# Stepwise substitutions in a nanobody against a cupin domain protein

The target is a Cupin 2 conserved barrel domain-containing protein from Rhodobacterales.

Target sequence: MSGPTEHAGLTVDLLAELSGDTMEATIGLAGYSLRMRAIEIAPGGQIAEHDHADRPGIVTVIDGSWIEGQPSGERSFDAASLGTFRETEETVHWVYNRTEAPAIALVCDITKVE

Starting nanobody, numbered sequentially along its chain: QVQLQESGGGLVQPGGSLRLSCAASGDLSDVALMGWYRQSPGKQRELVATINTRGGTKHVYSVKGRFTISRENAKNAWYLQMNSLKPEDTGVYYCHADFILDDQSWGQGTQVTVSS

Modelled complex:
């Protein structure tokens, strides 16, 4: 199956960032930062299909419910169980909020810096 | 691709004010968070303030009450009003855009110098 081509209903906040200098000084990982963002999906909103070939991450739902879609199917993650999924080099996925309330996840990833 | 251009930097005395502007162009449809970073001499680039697509703002503790981020959607611009400037605020200020899929865009930087 495939996901949507456009994002809808998203609000993003940056909660914390470990700079490339910090990553280099601690573990020798120059040129990358570790970021934690909060992403809210409005009711009926979505994150478009994308991959994580160069951006590994971990996502934990902290309010409401996110439905992760992949070519193989869909899986629901909710805040009550601290629903958590990984984003690896093989991940191609999209996300829906099919509820009538906002849904929020923490997204912690490593991203390349300029 | 989004291009960001800062303006408004300069030399100012302690206690003075500056207003930085960031003009954005290109495809802004996936911009999720706008902000300002600064890099002081000999230090890491650090976050100063962010504003999200719903108008929510965050400021780091060292500038809270003195700096204010704002945006003007009709002009695809965001601003940093800097009041009560201190020598510690000296640095290169970068306008920043964060995209939903973790891409980022940076301006080229504008120098702010606070000295007697």
């Amino acid at each position: 199956m495939s996901g949507p081509t456009e994002h809808a209903g998203l609000t993003v906040d940056l909660l914390a960032e470990l700079s490339g200098d910090t990553m280099e000084a601690t573990i020798g990982l120059a040129g990358y930062s570790l970021r934690m963002r909060a992403i809210e999906i409005a009711p009926g909103g979505q994150i478009a299909e994308h991959d994580h070939a160069d951006r590994p991450g971990i996502v934990t739902v902290i309010d409401g419910s996110w439905i992760e879609g992949q070519p193989s199917g869909e899986r629901s993650f909710d805040a009550a169980s601290l629903g958590t999924f990984r984003e690896t080099e093989e991940t191609v996925h999209w996300v829906y909020n099919r509820t009538e309330a906002p849904a929020i996840a923490l997204v912690c990833d490593i991203t390349k810096v300029e | 691709q989004v291009q960001l251009q800062e303006s408004g930097g300069g030399l100012v005395q302690p206690g003075g004010s500056l207003r930085l502007s960031c003009a954005a162009s290109g495809d802004l449809s996936d911009v999720a968070l706008m902000g300002w970073y600064r890099q002081s001499p000999g230090k890491q680039r650090e976050l100063v303030a962010t504003i999200n697509t719903r108008g929510g703002t965050k400021h780091v503790y060292s500038v809270k009450g003195r700096f204010t981020i704002s945006r003007e959607n009709a002009k695809n611009a965001w601003y940093l009003q800097m009041n009560s400037l201190k020598p510690e605020d000296t640095g290169v200020y970068y306008c920043h855009a964060d995209f939903i899929l973790d891409d980022q865009s940076w301006g080229q930087g504008t120098q702010v110098t606070v000295s007697s």

All structures and binding changes described here are computed predictions rather than measurements.

## Step 1: Q104R

The Q104R variant is expected to bind on par with the starting design. In the binder's CDR3 loop, Gln104 only grazes target Arg35, Thr111, Lys112 and Glu114. Arginine forms a salt bridge with target Glu17, but also brings its positive charge near Arg35, while binder Trp106 loses its contact with target Glu114. The gains and costs may cancel, and the starting design stays.

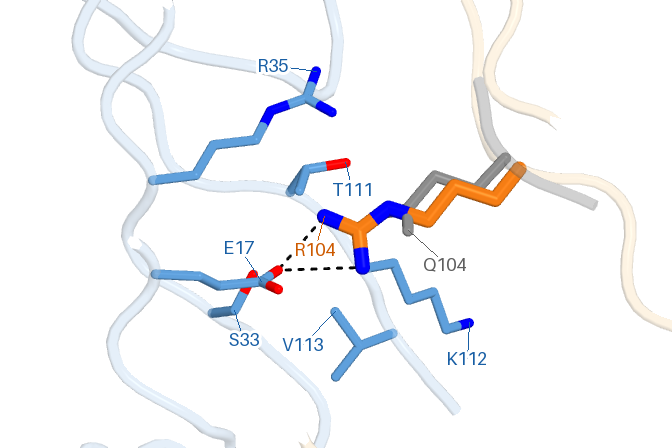
Q104R, with the old side chain in gray, the new one in orange, and target residues including Glu17 and Arg35 in blue. Here and below, any dashes link polar atoms that lie close in one sampled model; the discussion ignores those that don't recur across predictions.

## Step 2: D98E

In predicted binding, the D98E variant is impaired. Asp98 in CDR3 forms salt bridges with target Arg35 and Arg37, and glutamate preserves them. However, the backbone hydrogen bonds from binder Phe99 to target Arg37 and from binder Leu101 to target Arg55 disappear. The loop, with its present sequence, may have to shift to fit the longer acid. Asp98 is retained.

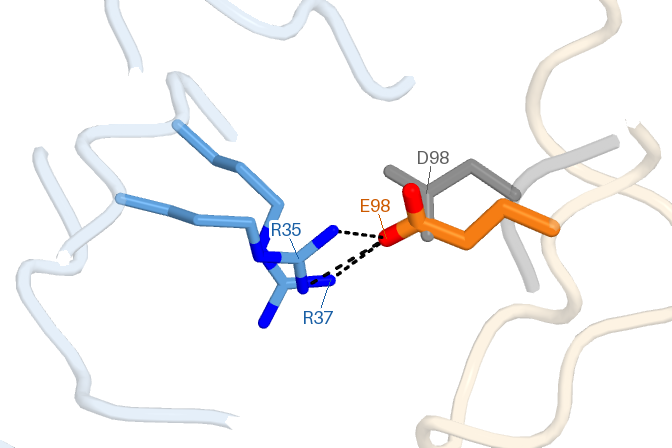
D98E beside target Arg35 and Arg37.

## Step 3: L33A and D103N

Together, L33A and D103N appear to impair modelled binding severely. Leu33 in the binder's CDR1 rests against target Asp13 and Leu14, whereas Asp103 in CDR3 has no consistent partner. The variant cannot be placed reliably on the target, so its contacts are unknown. Losing leucine's nonpolar bulk is a plausible cause, though the two substitutions cannot be separated. Neither is kept.

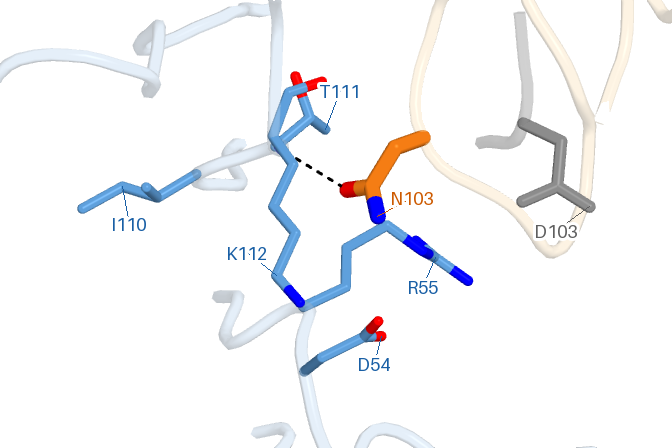
D103N with target Asp54, Arg55, Ile110, Thr111 and Lys112.

## Step 4: D98K

What D98K does to predicted binding, relative to the best design so far, is reduce it sharply. No dependable bound arrangement emerges. Lysine puts a positive charge where binder Asp98 pairs with target Arg35 and Arg37, so attraction probably turns into repulsion. The substitution is discarded.

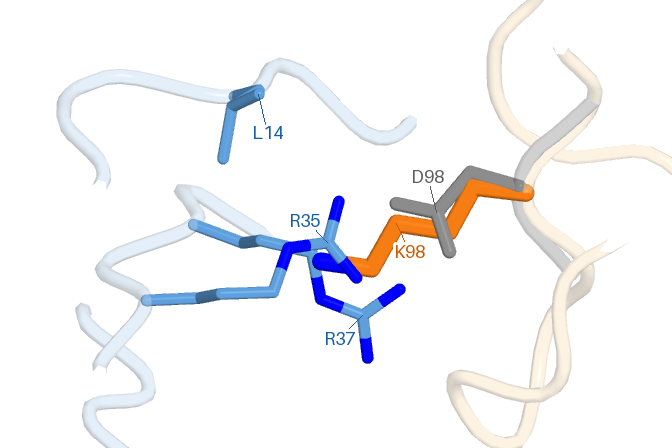
D98K laid onto the earlier design's pose, near target Leu14, Arg35 and Arg37.

## Step 5: L33E

The L33E variant is expected to bind far more weakly than the best design so far. Its position on the target is again uncertain. Binder Leu33 lies against the acidic Asp13 and nonpolar Leu14 of the target, and glutamate probably suits neither: it would repel the first and be costly to bury against the second. Leu33 stays.

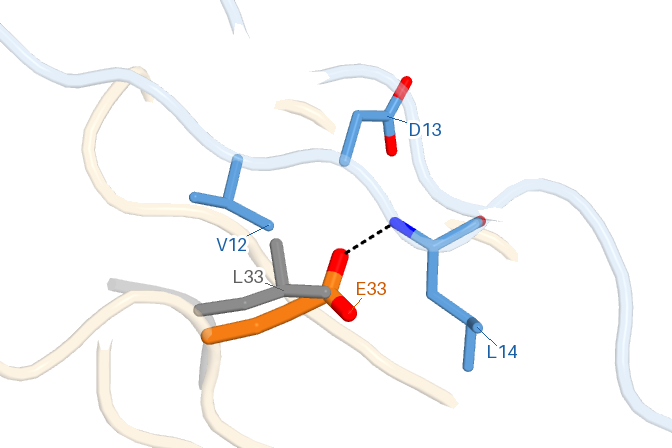
L33E beside target Val12, Asp13 and Leu14.

## Step 6: V31I, D98L and L101P

Binding-wise, the variant with V31I, D98L and L101P is predicted to be impaired. Binder position 31 in CDR1 makes no lasting contact with either side chain. Leu98 gives up the salt bridges to target Arg35 and Arg37. Pro101 keeps leucine's contact with target His50, loses His7, and makes its backbone hydrogen bond to Arg37 instead of Arg55.

Binder Asp102 gains a salt bridge to target Arg55 but loses the one to Arg37. The missing acid at 98 is a likely, though unisolated, cause of the decline. All three substitutions are dropped.

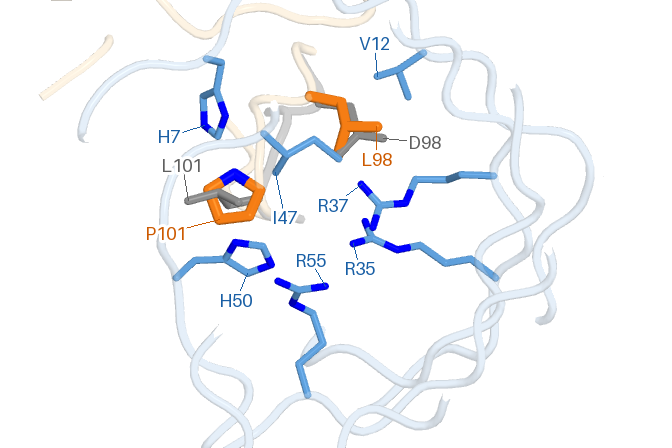
L101P and D98L among target residues including His7, Arg35, Arg37, His50 and Arg55.

## Step 7: G56R

G56R appears to improve modelled binding to the target. Gly56 in the binder's CDR2 has no stable contact, while arginine reaches target Asp13 and forms a salt bridge. Nearby, binder Leu33 shifts from target Asp13 toward Val12. A long, positive side chain seems to make good use of an idle position facing an acid. G56R is carried forward.

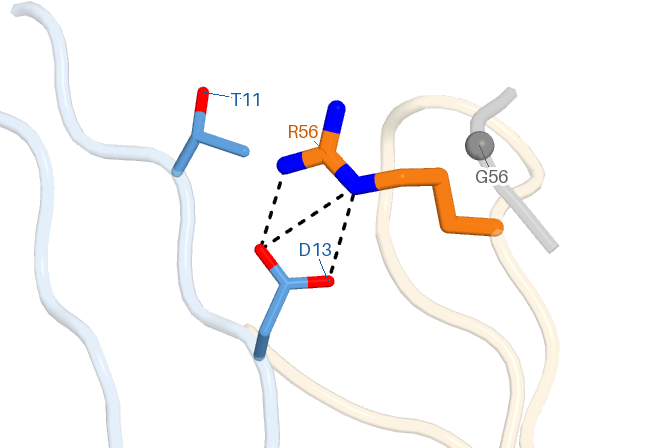
G56R with target Thr11 and Asp13.

## Step 8: A32V and R56S

The computed effect of A32V with R56S is to reduce binding relative to the best design so far. Valine at CDR1 position 32 touches target Val12, just as alanine does. Ser56 is short and neutral and only brushes target Asp13. Binder Lys58 takes up a salt bridge to that acid, apparently without making good the loss. This agrees with step 7, although valine may also contribute. Ala32 and Arg56 remain.

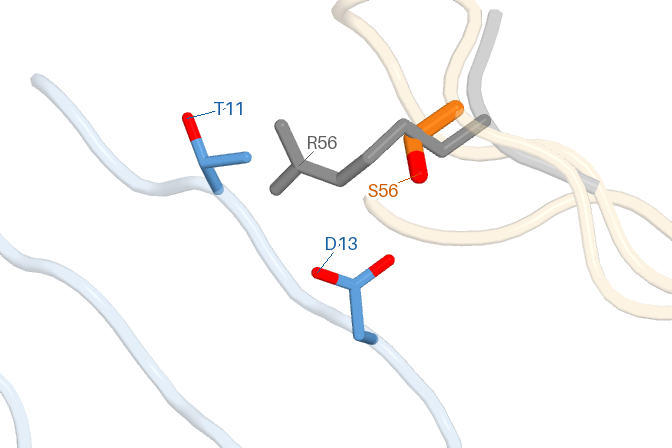
R56S with target Thr11 and Asp13.

## Step 9: D103R and Q104R

The variant with D103R and Q104R is expected to bind more strongly than the best design so far. Binder Gln104 only skims the surface, whereas Arg104 forms a salt bridge with target Glu17, hydrogen bonds to Ser33 and the Lys112 backbone, and lies against Val113, despite the nearby Arg35. The binder's framework residues Arg45 and Trp106 also engage target Val113.

Binder position 103 has no steady partner before or after. Since Q104R alone is neutral in step 1, the gain may depend on the charge reversal at 103 or on Arg56 now being present. Both substitutions are carried forward.

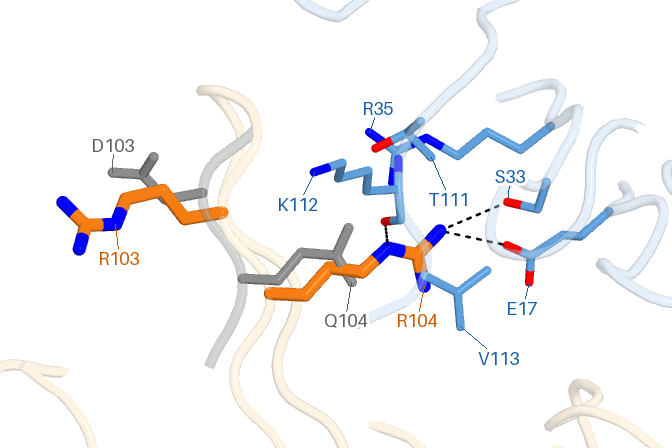
Q104R and D103R with target residues including Glu17, Ser33, Arg35 and Val113.

## Step 10: R54H, D102L and R104E

In predicted binding, the variant with R54H, D102L and R104E is greatly impaired. His54 in CDR2 keeps arginine's contacts with target Thr11 but loses the salt bridge to Glu40. Binder position 102 only grazes target Arg55 either way. Glu104 pairs with target Arg35 but abandons Glu17, Ser33, Lys112 and Val113, and several framework contacts also go. Relieving one repulsion seems a poor exchange for these losses, and none of the substitutions is kept.

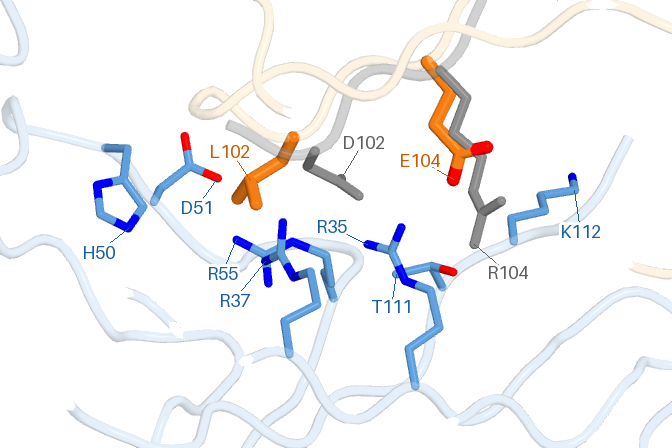
R104E and D102L with target residues including Arg35, Arg37, Arg55 and Lys112.

## Step 11: D98E, L101I and D102G

In combination, D98E, L101I and D102G appear to improve computed binding. By this stage binder Asp98 bridges only to target Arg35, while Glu98 reaches Arg37 as well. Ile101 keeps leucine's contact with target His50, loses His7 and adds a backbone hydrogen bond to Arg55. Gly102, like the aspartate it replaces, makes only glancing contact.

D98E alone is unfavorable in step 2, so its surroundings evidently matter. A flexible glycine may help the loop fit the longer acid, but no variant tests this separately. All three substitutions are carried forward.

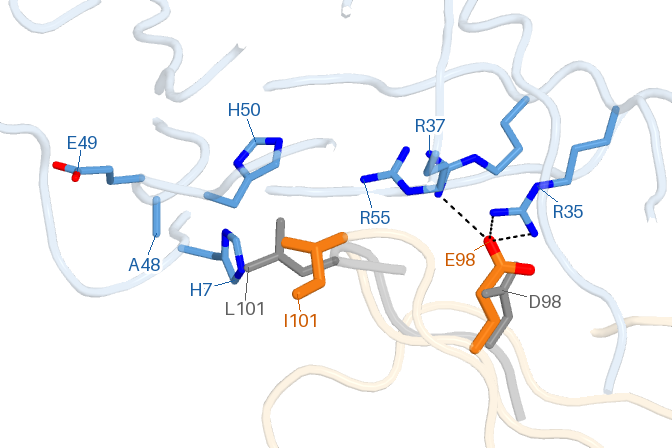
L101I and D98E with target residues including Arg35, Arg37, His50 and Arg55.

## Step 12: T53Y and K58L

What T53Y and K58L do to predicted binding is essentially nothing. In CDR2, Thr53 lightly touches target Leu10 and Thr11, and tyrosine finds no lasting partner. Leu58 loses lysine's hydrogen bond to the target Leu15 backbone but rests against both Leu14 and Leu15. Binder Trp106 also lets go of target Val113. The added nonpolar contact may just balance the losses, and the pair is not adopted.

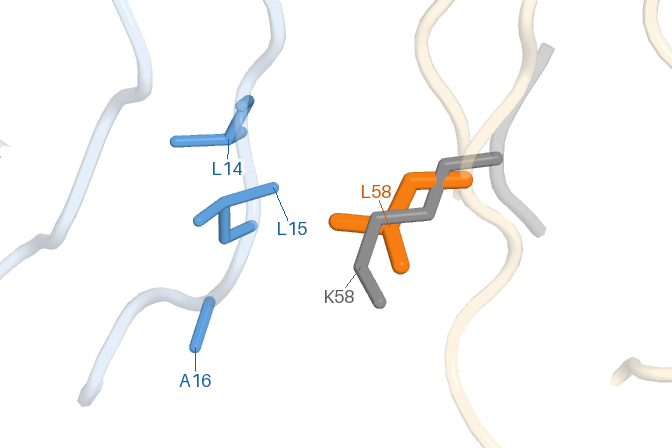
K58L beside target Leu14, Leu15 and Ala16.

## Step 13: E98W and G102P

The variant with E98W and G102P is expected to bind far more weakly than the best design so far. Binder Trp98 leans on target Leu14 but cannot replace glutamate's salt bridges to Arg35 and Arg37. Pro102 makes firmer contact with target Arg55 than glycine does, though proline also restricts the backbone. Lost charge pairing, a stiffer loop or both could be responsible. Glu98 and Gly102 stay.

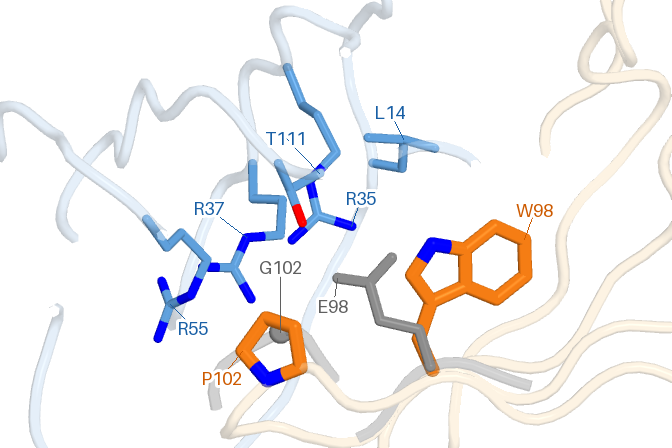
E98W and G102P with target Leu14, Arg35, Arg37, Arg55 and Thr111.

## Step 14: A32M, R56E and I101L

Modelled binding is impaired in the variant with A32M, R56E and I101L. Binder Met32 adds target Leu10 to alanine's contact with Val12, and Leu101 reproduces isoleucine's contacts. Glu56 replaces the salt bridge to target Asp13 with a like charge beside it. That reversal is the likeliest cause given step 7, even though binder Lys58 again pairs with the acid. The set is discarded.

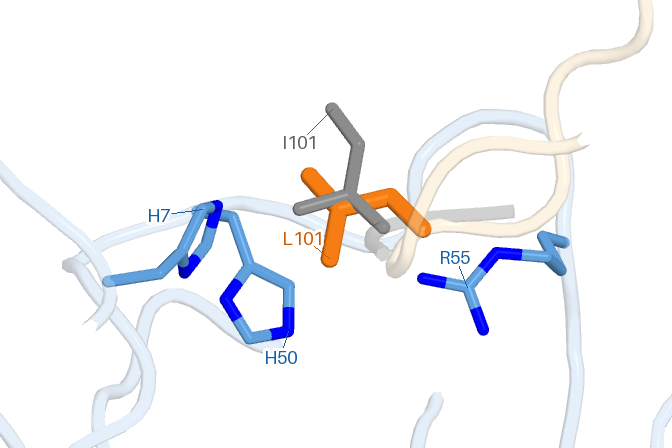
I101L with target His7, His50 and Arg55.

## Step 15: I100F

I100F appears to have no real effect on predicted binding. Ile100 in CDR3 sits against target His7 and Leu10 and makes a backbone hydrogen bond to Arg37. Phenylalanine extends the packing to target Val12 but lacks that bond. The patch seems to accept a larger hydrophobic group without rewarding it, and Ile100 stays.

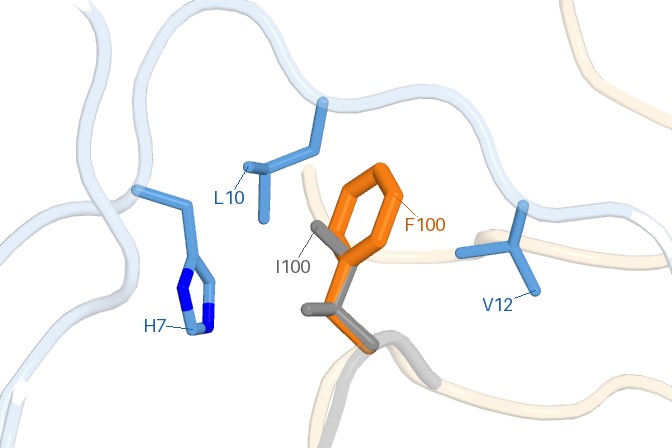
I100F beside target His7, Leu10 and Val12.

## Step 16: R54S and R104V

What R54S and R104V do to computed binding is reduce it greatly. Binder Ser54 loses arginine's hydrogen bond to target Thr11 and scarcely reaches that residue. Val104 retains none of arginine's contacts with target Glu17, Ser33 and Val113, and binder Arg45 releases target Val113 and Glu114. Both replacements are probably too short for their sites, although their shares of the loss are unknown. The arginines are retained.

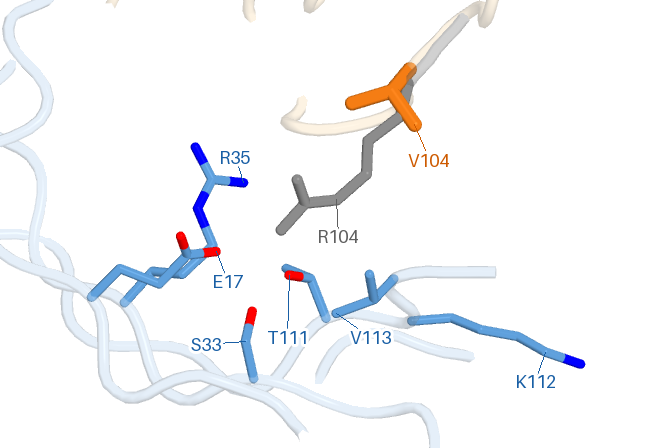
R104V with target residues including Glu17, Ser33, Arg35 and Val113.

## Step 17: I101D

The I101D variant is expected to bind about as well as the best design so far. Like isoleucine, binder Asp101 lies against target His50 and makes a backbone hydrogen bond to Arg55, although neighboring Ile100 loses its bond to target Arg37. Reliance on the backbone may explain why such a different side chain is tolerated. Ile101 remains.

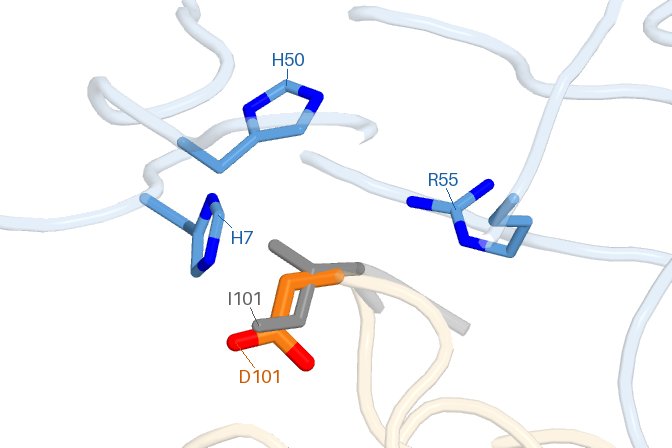
I101D with target His7, His50 and Arg55.

## Step 18: R54H and E98W

Binding-wise, the variant with R54H and E98W is predicted to be severely impaired. Binder His54 still touches target Thr11 but no longer hydrogen bonds to it. Trp98 lies against target Leu14 and Arg35, without glutamate's salt bridges. The parallel with step 13 points toward the missing acid, but R54H also features in the large decline of step 10, so either may contribute. Neither is kept.

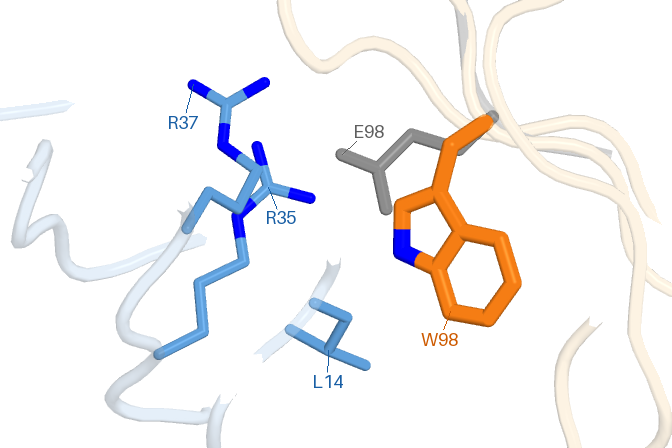
E98W with target Leu14, Arg35 and Arg37.

## The final design

The best design overall comes from step 11 and carries G56R, D98E, L101I, D102G, D103R and Q104R. Its predicted binding is far better than that of the starting nanobody, and its interface is modelled with confidence.

Final sequence: QVQLQESGGGLVQPGGSLRLSCAASGDLSDVALMGWYRQSPGKQRELVATINTRGRTKHVYSVKGRFTISRENAKNAWYLQMNSLKPEDTGVYYCHAEFIIGRRSWGQGTQVTVSS

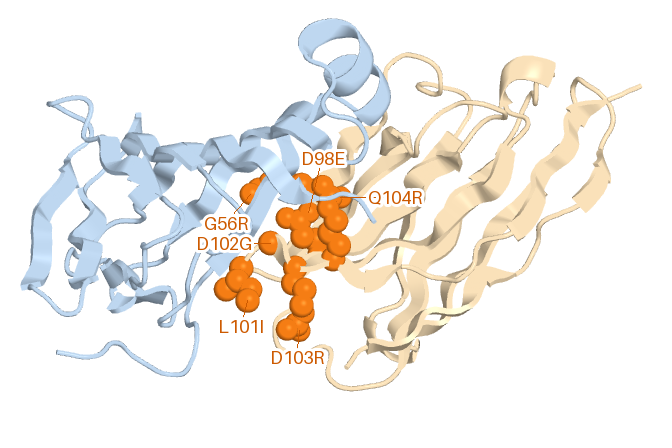
The whole final complex, with the target in pale blue, the binder in pale orange and the side chains that differ from the start as orange spheres.

## What this target wants from a binder

The predictions favor charges matched to each part of the surface: an acid at binder position 98 facing target Arg35 and Arg37, arginine at 56 facing target Asp13, and arginine at 104 reaching target Glu17. Context matters, since Arg104 accompanies a gain only alongside Arg103, and Glu98 only alongside Ile101 and Gly102.

Around these charges, they favor keeping the binder's nonpolar Ala32, Leu33 and Ile100 against target His7, Leu10 and Val12, and binder Arg54 on target Thr11. The framework also takes part through Tyr37, Gln44, Arg45 and Trp106, although no substitution tests them. Binder position 100 tolerates phenylalanine, and 101 tolerates aspartate.

The clearest things to avoid are lysine at binder position 98 and glutamate at 33, each of which alone sharply weakens predicted binding. Combinations that make 98 hydrophobic, shrink 33 to alanine, or remove arginine from 54, 56 or 104 are also disfavored.